Q: One tryptophan sits on a strand at this site, while the other site residues lie in helices. The target is a RelE/ParE family toxin of a type II toxin-antitoxin system from Rhizobiaceae, and the binder is an antibody Fv.

Target: MRPRQPVWSSAARTDLFDDYTFIAQDNPQAADRFVLDLYRKVESFATAGLTGIDRNQFGSGIRSLSYRDRIIFFTISDTELTVLRLVHGHQDISPDLFKTDET

Starting design: VH: QVQLVESGGGSVQPGRSLRLSCEASGFTLDTDIIHWVRQPPGKGLEWVSSIAFFGLFIAYADSVKGRFTISRDNARNSLYLQMNSLRLEDTAFYYCAKTGTDSDSGYSFIQYWGQGTLVTVSS VL: QSVLTQPPSASGTPGQRVTISCSGSSSDIEGYSFYWYQQLPGTAPKLLIYRDDKRPSGVPDRFSGSRSGTSASLAISGLRSEDEADYYCAATDQPNRLPVVFGTGTKVTVL

The two are predicted to dock like this:
């Protein structure tokens, strides 16, 4: 298995901050723990060289892993795991979720 | 116990650059929210920048956006502020400060402060 | 950015009560919590009041905070010579904990 360094896209950072803010409205300590645990999960997954579930239906090379009630979408290279999005597991997921600005 | 020690201040001409350092002890730069706050001599406090969540969340005051960059080095347990294109109005004491959290409510506030380092921008 | 306005100075004699106001100029700080810092000459700020009216351990109960809308107030009862310092309010959005807005500062003089 090949260790990878996690890299967080701008969209993924925004998703994480939005989740943090939502949880913190009711429980700031739980919000802090959520961010810590999720960060550690992604880091351990990447350094273990794991590849997750193929999600090619959303775009070439897109993969996922589940964490609690969230789905973490990413791509991998030889050296990096790039986190693309963090979504709630009950959300409708479409290919547009992974499109960058085409204009 | 939490300690924050700033360094790297000095005198520079407008348009030049400086890099400030903040060495942290008594805690690990993990999920903590760490800030740069400045105080022009004889004037009030002004928030400059914050970094949180392993460097995933970064924010800047409008007055420094595009010129200042906050970063961290976990191996040295240190925080940095790269200040480019310095202006006369950037003259200030610069404090490194850490958020504490009230255990009862989970609310947070800037609780721990360093001693400050002086940056003077003059012709 | 939002601005918190404080009177530039306040004064009293030992034993008096001094009140420092902190007025928000923008409705976008209506959901924020207020904090107060004491800065003794030549030192870094020290927290006096958090979450509008709470005192951290070690802060005497003669310091009290209150809030009304986008305005806050710090009261110093039984004024002592060691209270001569600069006082700053600050506000921050509690769920997001940012941005942090500082007040313009008030110099308290003990006559």
């Amino acid at each position: 298995m090949r260790p990878r360094q996690p890299v967080w896209s701008s969209a993924a950072r925004t998703d994480l901050f939005d989740d943090y803010t939502f949880i913190a409205q009711d429980n700031p300590q739980a919000a802090d723990r959520f961010v810590l645990d999720l960060y550690r999960k992604v880091e351990s997954f990447a350094t273990a060289g794991l590849t997750g579930i193929d999600r090619n239906q959303f775009g070439s090379g897109i993969r996922s892993l589940s964490y609690r009630d969230r789905i973490i979408f990413f791509t991998i290279s030889d050296t990096e795991l790039t986190v693309l999005r963090l979504v709630h597991g009950h959300q409708d997921i479409s290919p547009d979720l992974f499109k960058t600005d085409e204009t | 116990q939490v300690q924050l020690v700033e360094s790297g201040g000095g005198s520079v001409q407008p348009g030049r650059s400086l890099r400030l350092s903040c060495e942290a002890s008594g805690f690990t730069l993990d999920t903590d929210i760490i800030h740069w706050v400045r105080q022009p001599p004889g004037k009030g406090l002004e928030w400059v920048s914050s970094i949180a969540f392993f460097g995933l969340f970064i924010a800047y005051a409008d007055s420094v956006k595009g010129r200042f960059t906050i970063s961290r080095d976990n191996a040295r347990n240190s925080l940095y502020l790269q200040m480019n294109s310095l202006r006369l109005e950037d003259t200030a004491f610069y404090y490194c400060a850490k958020t504490g959290t009230d255990s009862d409510s989970g609310y947070s506030f800037i609780q721990y402060w360093g001693q400050g380092t002086l940056v003077t921008v003059s012709s | 950015q939002s601005v918190l306005t404080q009177p530039p100075s306040a004064s009293g004699t030992p034993g008096q009560r001094v009140t420092i106001s902190c007025s928000g100029s923008s409705s976008d700080i209506e959901g924020y919590s207020f904090y107060w810092y004491q800065q003794l000459p030549g030192t870094a700020p020290k927290l006096l009041i958090y979450r509008d009216d709470k005192r951290p351990s070690g802060v005497p109960d003669r310091f009290s905070g209150s809030r009304s809308g986008t305005s806050a107030s710090l009261a110093i009862s039984g004024l002592r010579s060691e209270d001569e310092a600069d006082y700053y309010c600050a506000a921050t959005d509690q769920p997001n904990r940012l941005p942090v807005v500082f007040g313009t500062g008030t110099k308290v003089t003990v006559l």

How do the two meet?

A: Every structure and outcome here is predicted, and none is measured. Numbering runs sequentially along each chain, without an antibody scheme. In CDR-H2, heavy-chain F53 rests against target Y20 and V35, heavy-chain F54 against target L36 and Y39, heavy-chain L56 against target W8 and Y39, and heavy-chain F57 against target F17. Heavy-chain S103 makes a backbone hydrogen bond to target Q29.

In CDR-L3, light-chain P95 and N96 touch target Q25 and F17, respectively. Light-chain R97 forms a hydrogen bond with target Y20 and a salt bridge with target D32.

Q: My colleague expects heavy-chain F54→Y to bind more poorly than the starting design. Do the predictions agree?

A: No, it is predicted to bind more strongly, and it becomes the working design, the base for further mutations. The ring still lies against target L36 and Y39, and the new hydroxyl allows a hydrogen bond to target R40. Heavy-chain F53 also picks up target L36, and heavy-chain L56 picks up target L16. Tyrosine probably suits this spot because it is a hydrophobic patch with a polar edge.

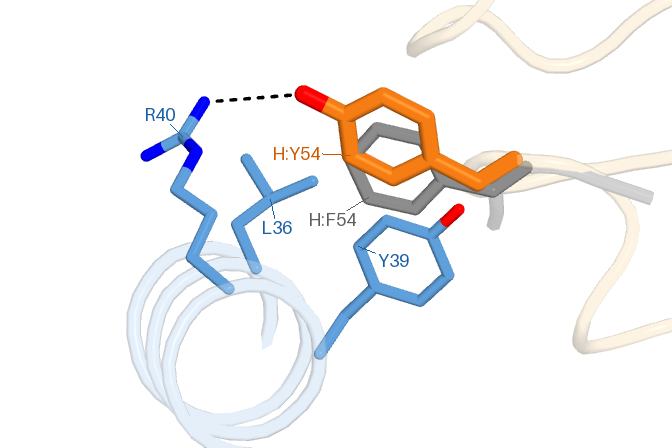
Heavy-chain F54→Y is shown with the old side chain in gray, the new one in orange, and target L36, Y39 and R40 in blue. Throughout, dashed lines are the polar contacts of just the one model drawn; a bond that most other predictions lack is treated as absent in the text.

Q: Good or bad for predicted binding: light-chain P95→D?

A: Very bad, so the proline stays. It sits against target A24 and Q25 in the working design, whereas the aspartate variant cannot be placed reliably. A negative charge may be costly beside this uncharged patch, but there are no dependable new contacts to confirm that.

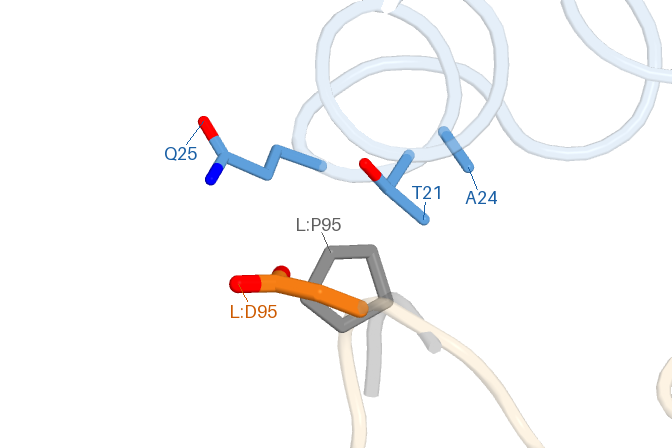
Light-chain P95→D is shown near target T21, A24 and Q25, with the variant laid onto the earlier design's pose.

Q: Following heavy-chain T28→D/T101→R, how does the binder compare with the working design?

A: It is predicted to bind better, and both mutations are carried forward. In CDR-H3, heavy-chain R101 forms a salt bridge with target D32, where threonine had no lasting contact. Heavy-chain position 28, in CDR-H1, has no stable partner before or after. The charge pair is an appealing explanation, but this trial cannot divide the credit.

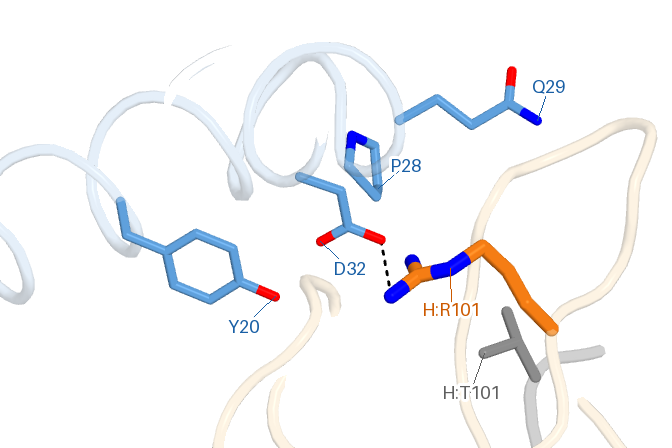
Heavy-chain T101→R is shown with target Y20, P28, Q29 and D32.

Q: Is it true, as my colleague thinks, that heavy-chain Y107→W weakens binding?

A: No, predicted binding is comparable, and the tyrosine is kept. Neither ring at this CDR-H3 position holds a consistent contact with the target, so the extra aromatic surface seems to go unused.

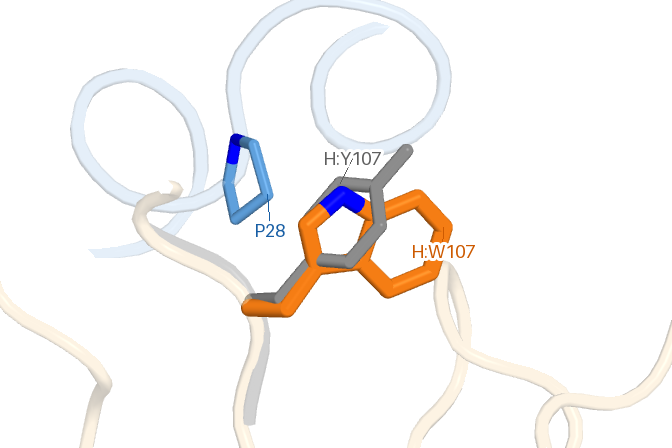
Heavy-chain Y107→W is shown with target P28.

Q: Is light-chain R97→S good or bad for binding?

A: Neither, in the predictions, and the arginine remains. Despite its polar contacts in the starting design, it now only grazes target T21, and serine has no regular contact. There is apparently little left to lose here.

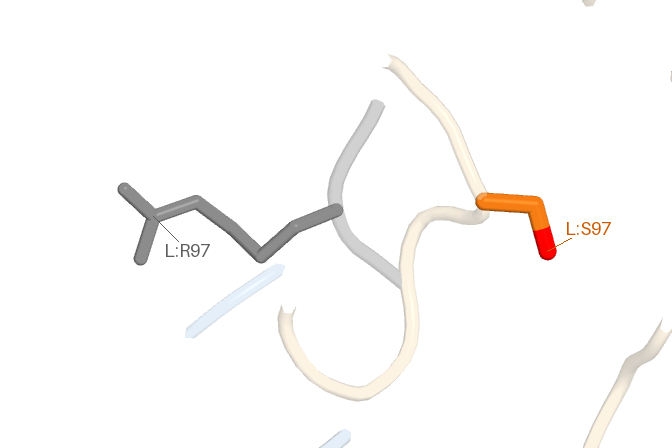
Light-chain R97→S is shown with the old binder laid onto the new pose.

Q: After heavy-chain F53→H, how does binding compare?

A: It is predicted to be far worse, and the mutation is dropped. Phenylalanine nestles among target Y20, D32, V35 and L36. Histidine keeps target Y20 and V35 and hydrogen-bonds to target D32, but both it and heavy-chain T31 lose target L36. The new bond probably cannot repay the hydrophobic packing given up by a smaller, more polar ring.

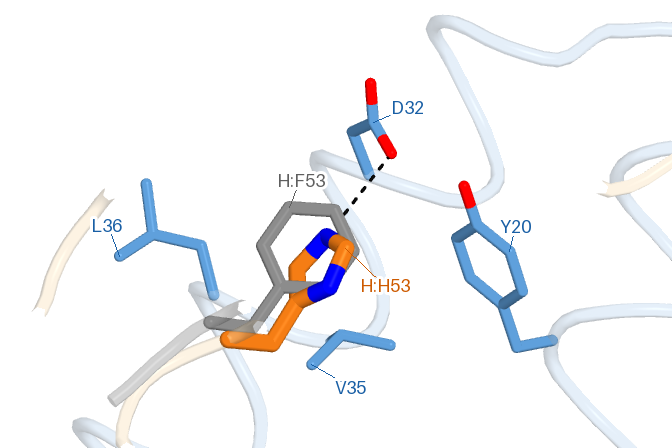
Heavy-chain F53→H is shown with target Y20, D32, V35 and L36.

Q: My colleague thinks the reversion heavy-chain R101→T binds more poorly. What is your view?

A: Computed binding is about the same, and the working design keeps arginine. Threonine gives up the salt bridge to target D32 and leans on target Q29 instead. The bridge therefore looks dispensable. Heavy-chain D28 may have contributed to the earlier gain, though no contact shows how.

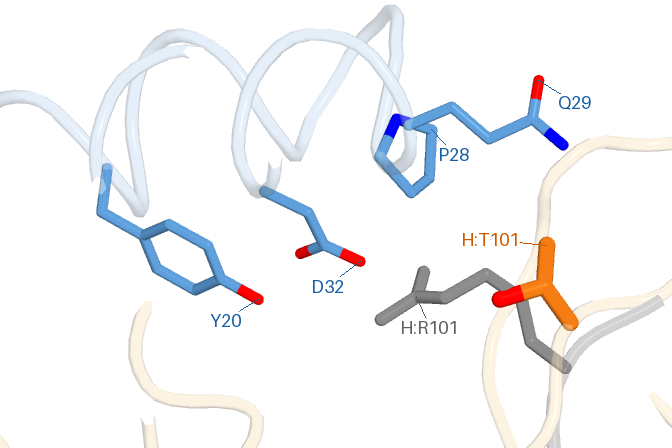
Heavy-chain R101→T is shown with target Y20, P28, Q29 and D32.

Q: Good or bad: heavy-chain F53→H/S103→R?

A: Very bad for predicted binding, and neither is adopted. Histidine again bonds to target D32 while it and heavy-chain T31 lose target L36. In CDR-H3, the new arginine loses serine's backbone hydrogen bond to target Q29 and finds no replacement. The histidine alone already causes a large drop, so the arginine evidently fails to rescue it, but its own effect is unclear.

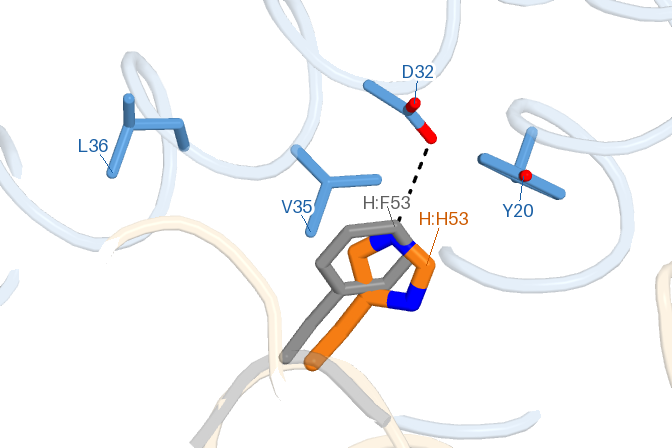
Heavy-chain F53→H, from the double mutant, is shown with target Y20, D32, V35 and L36.

Q: With heavy-chain T31→I/L56→I, how does the binder fare against the working design?

A: It is predicted to bind far worse, so both are discarded. Heavy-chain position 31, in CDR-H1, moves from target L36 to target D32 and V35. Heavy-chain position 56 keeps target W8 and L16 but exchanges target Y39 for packing and a backbone hydrogen bond with target R13.

Other residues shift too. Heavy-chain F53 trades target D32 and L36 for L16 and F17, heavy-chain F57 loses target L16, and heavy-chain R101 gains a hydrogen bond to target Y20. Isoleucine's shape may push the hydrophobic cluster into a poorer arrangement, but neither mutation can be blamed alone.

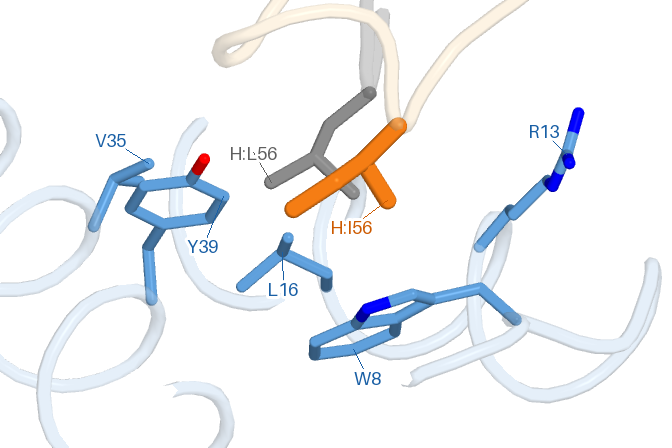
Heavy-chain L56→I is shown with target W8, R13, L16, V35 and Y39.

Q: Does heavy-chain F57→L/R101→A bind more poorly, as my colleague suspects?

A: Yes, predicted binding is much weaker, and the working design stands. Heavy-chain F57 spans target L16, F17, Y20 and V35, of which leucine reaches only F17 and Y20. Alanine removes the salt bridge to target D32, while light-chain R97 gains a contact with target P28. Since threonine is tolerated at heavy-chain position 101, the missing ring is the likelier cause, although this trial does not isolate it.

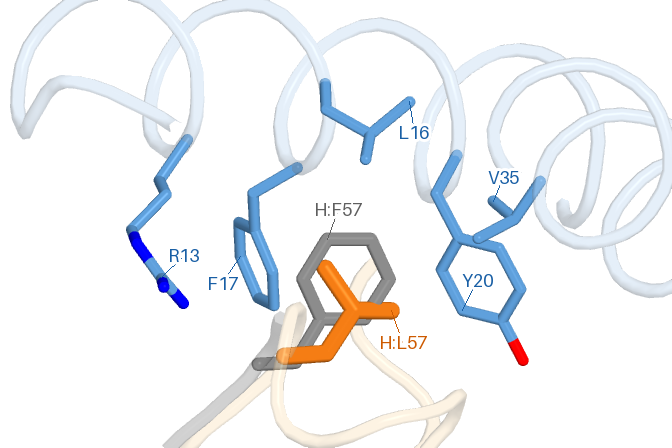
Heavy-chain F57→L is shown with target R13, L16, F17, Y20 and V35.

Q: Is light-chain P95→T good or bad for predicted binding?

A: Neither, and proline is retained. Threonine lets go of target A24 and Q25. Meanwhile, heavy-chain R101 meets target P28 and hydrogen-bonds to its backbone, and heavy-chain Y107 bonds to the backbone of target Q25, which may compensate. This suggests that aspartate's poor showing here involves more than the loss of proline.

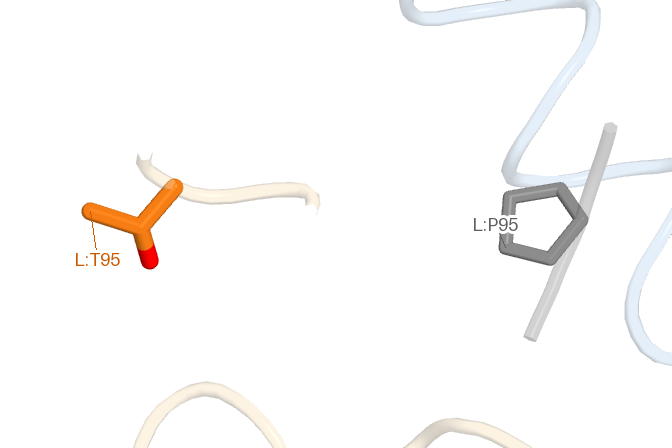
Light-chain P95→T is shown with the old binder laid onto the new pose.

Q: Following heavy-chain D32→Y, how does binding compare?

A: It is predicted to be better, and the mutation joins the working design. Neither side chain at this CDR-H1 position consistently touches the target. However, heavy-chain R101 gains a hydrogen bond to target Y20 and packing against target P28 and the target's own D32. The benefit seems indirect: replacing an acid with a ring may help position the arginine or ease repulsion from the target's aspartate.

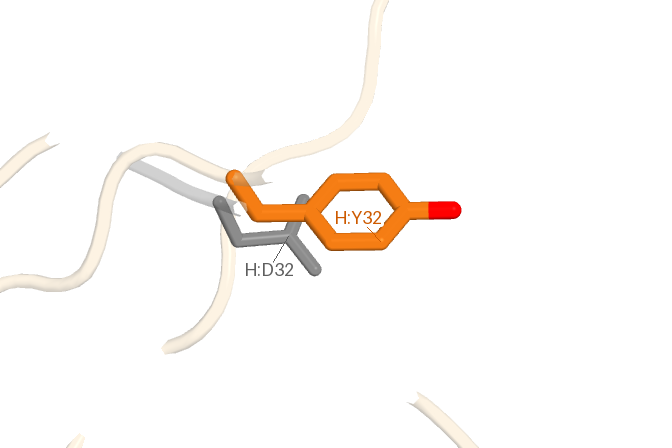
Heavy-chain D32→Y is shown with no target residue close enough to draw.

Q: My colleague expects weaker binding from heavy-chain D102→Q. Is that so?

A: Yes, it is predicted to be weaker, and aspartate stays. This CDR-H3 aspartate only brushes target Q29. Glutamine settles against target D32, while heavy-chain R101 loses its hydrogen bond to target Y20 and its packing against target P28 and D32. Glutamine may crowd its neighbor, or the aspartate may help shape the loop.

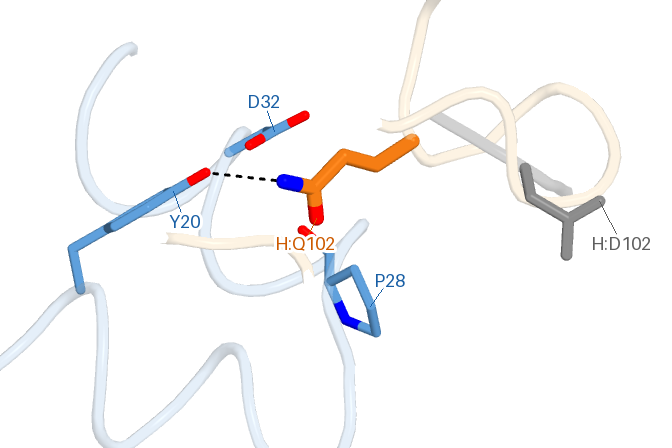
Heavy-chain D102→Q is shown with target Y20, P28 and D32, with the old binder laid onto the new pose.

Q: Good or bad for binding: heavy-chain F53→L?

A: Very bad, by prediction, so phenylalanine is kept. Its ring contacts target Y20, D32, V35 and L36, while the leucine variant yields no trustworthy arrangement to compare. Together with the histidine result, this suggests that neither hydrophobicity nor a ring is enough by itself.

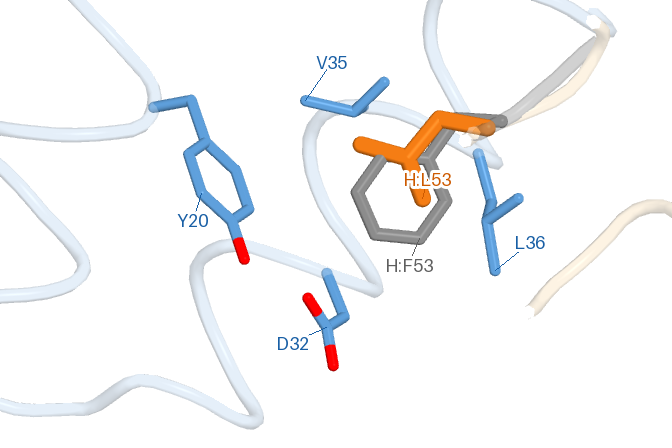
Heavy-chain F53→L is shown with target Y20, D32, V35 and L36.

Q: After heavy-chain F57→I, where does the binder stand against the working design?

A: Its predicted binding is far worse, and the mutation is left out. Of target L16, F17, Y20 and V35, isoleucine retains only F17. Heavy-chain Y54 also loses its hydrogen bond to target R40, and light-chain P95 loses target A24. As with leucine, a shorter, branched side chain seems unable to cover the surface that the ring does.

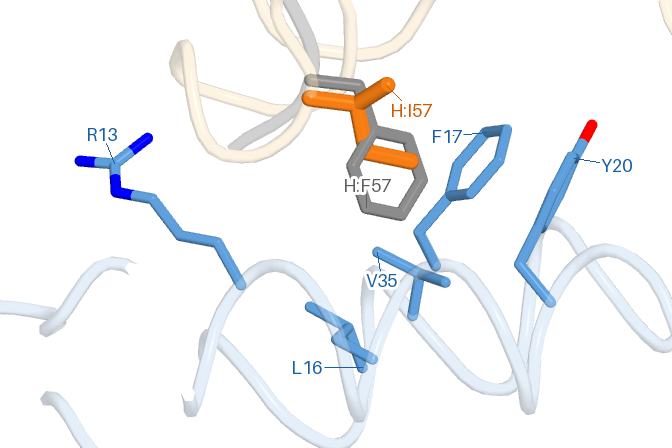
Heavy-chain F57→I is shown with target R13, L16, F17, Y20 and V35.

Q: Would heavy-chain R101→Q bind more poorly, as my colleague believes?

A: No, modelled binding is comparable, and arginine stays. Glutamine replaces the arginine's salt bridge and other contacts around target Y20, P28 and D32 with a hydrogen bond to target D32. Heavy-chain Y107 also comes to rest on target P28. Again, a positive charge appears optional here.

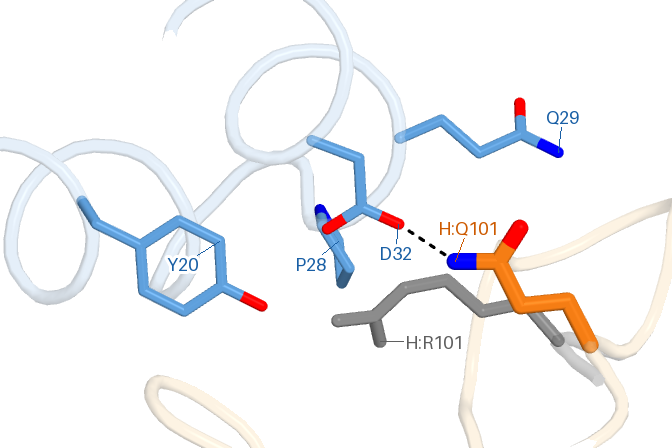
Heavy-chain R101→Q is shown with target Y20, P28, Q29 and D32.

Q: Which design comes out best overall?

A: The one carrying heavy-chain T28→D/D32→Y/F54→Y/T101→R, with the light chain unchanged. It is predicted to bind far better than the starting design, and its interface is modelled with confidence.

Final design: VH: QVQLVESGGGSVQPGRSLRLSCEASGFDLDTYIIHWVRQPPGKGLEWVSSIAFYGLFIAYADSVKGRFTISRDNARNSLYLQMNSLRLEDTAFYYCAKTGRDSDSGYSFIQYWGQGTLVTVSS VL: QSVLTQPPSASGTPGQRVTISCSGSSSDIEGYSFYWYQQLPGTAPKLLIYRDDKRPSGVPDRFSGSRSGTSASLAISGLRSEDEADYYCAATDQPNRLPVVFGTGTKVTVL

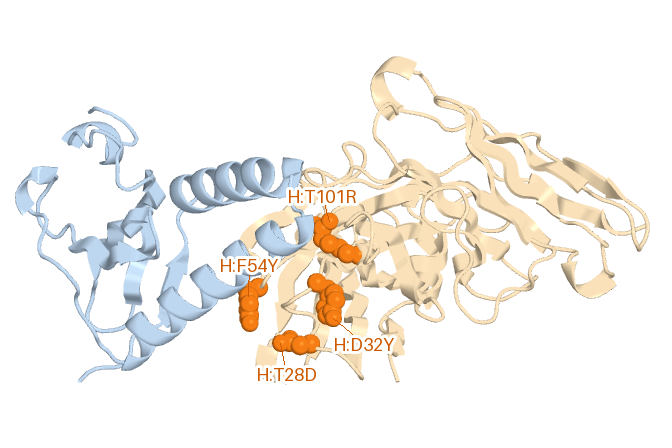
The whole final complex is shown with the target in pale blue, the binder in pale orange, and the side chains that differ from the start as orange spheres.

Q: What does this target want from a binder?

A: The predictions favor an aromatic CDR-H2 laid across the target's hydrophobic helical face. Heavy-chain F53 covers target Y20, V35 and L36, and heavy-chain F57 covers target L16, F17, Y20 and V35. Both positions do best with phenylalanine among the residues tried. Heavy-chain position 54 prefers tyrosine, which keeps its packing and reaches target R40, while heavy-chain L56 extends the cluster to target W8.

Around that core, the predictions favor tyrosine over aspartate at heavy-chain position 32 and aspartate over glutamine at heavy-chain position 102, although the preferred residues make little direct contact. Heavy-chain position 101 accepts arginine, glutamine or threonine. Heavy-chain W107, light-chain T95 and light-chain S97 are each tolerated without a clear gain.

They argue against histidine or leucine at heavy-chain position 53, branched aliphatic residues at heavy-chain position 57, the isoleucine pair at heavy-chain positions 31 and 56, and aspartate at light-chain position 95. Above all, they favor adding polar contacts only where the aromatic packing stays intact.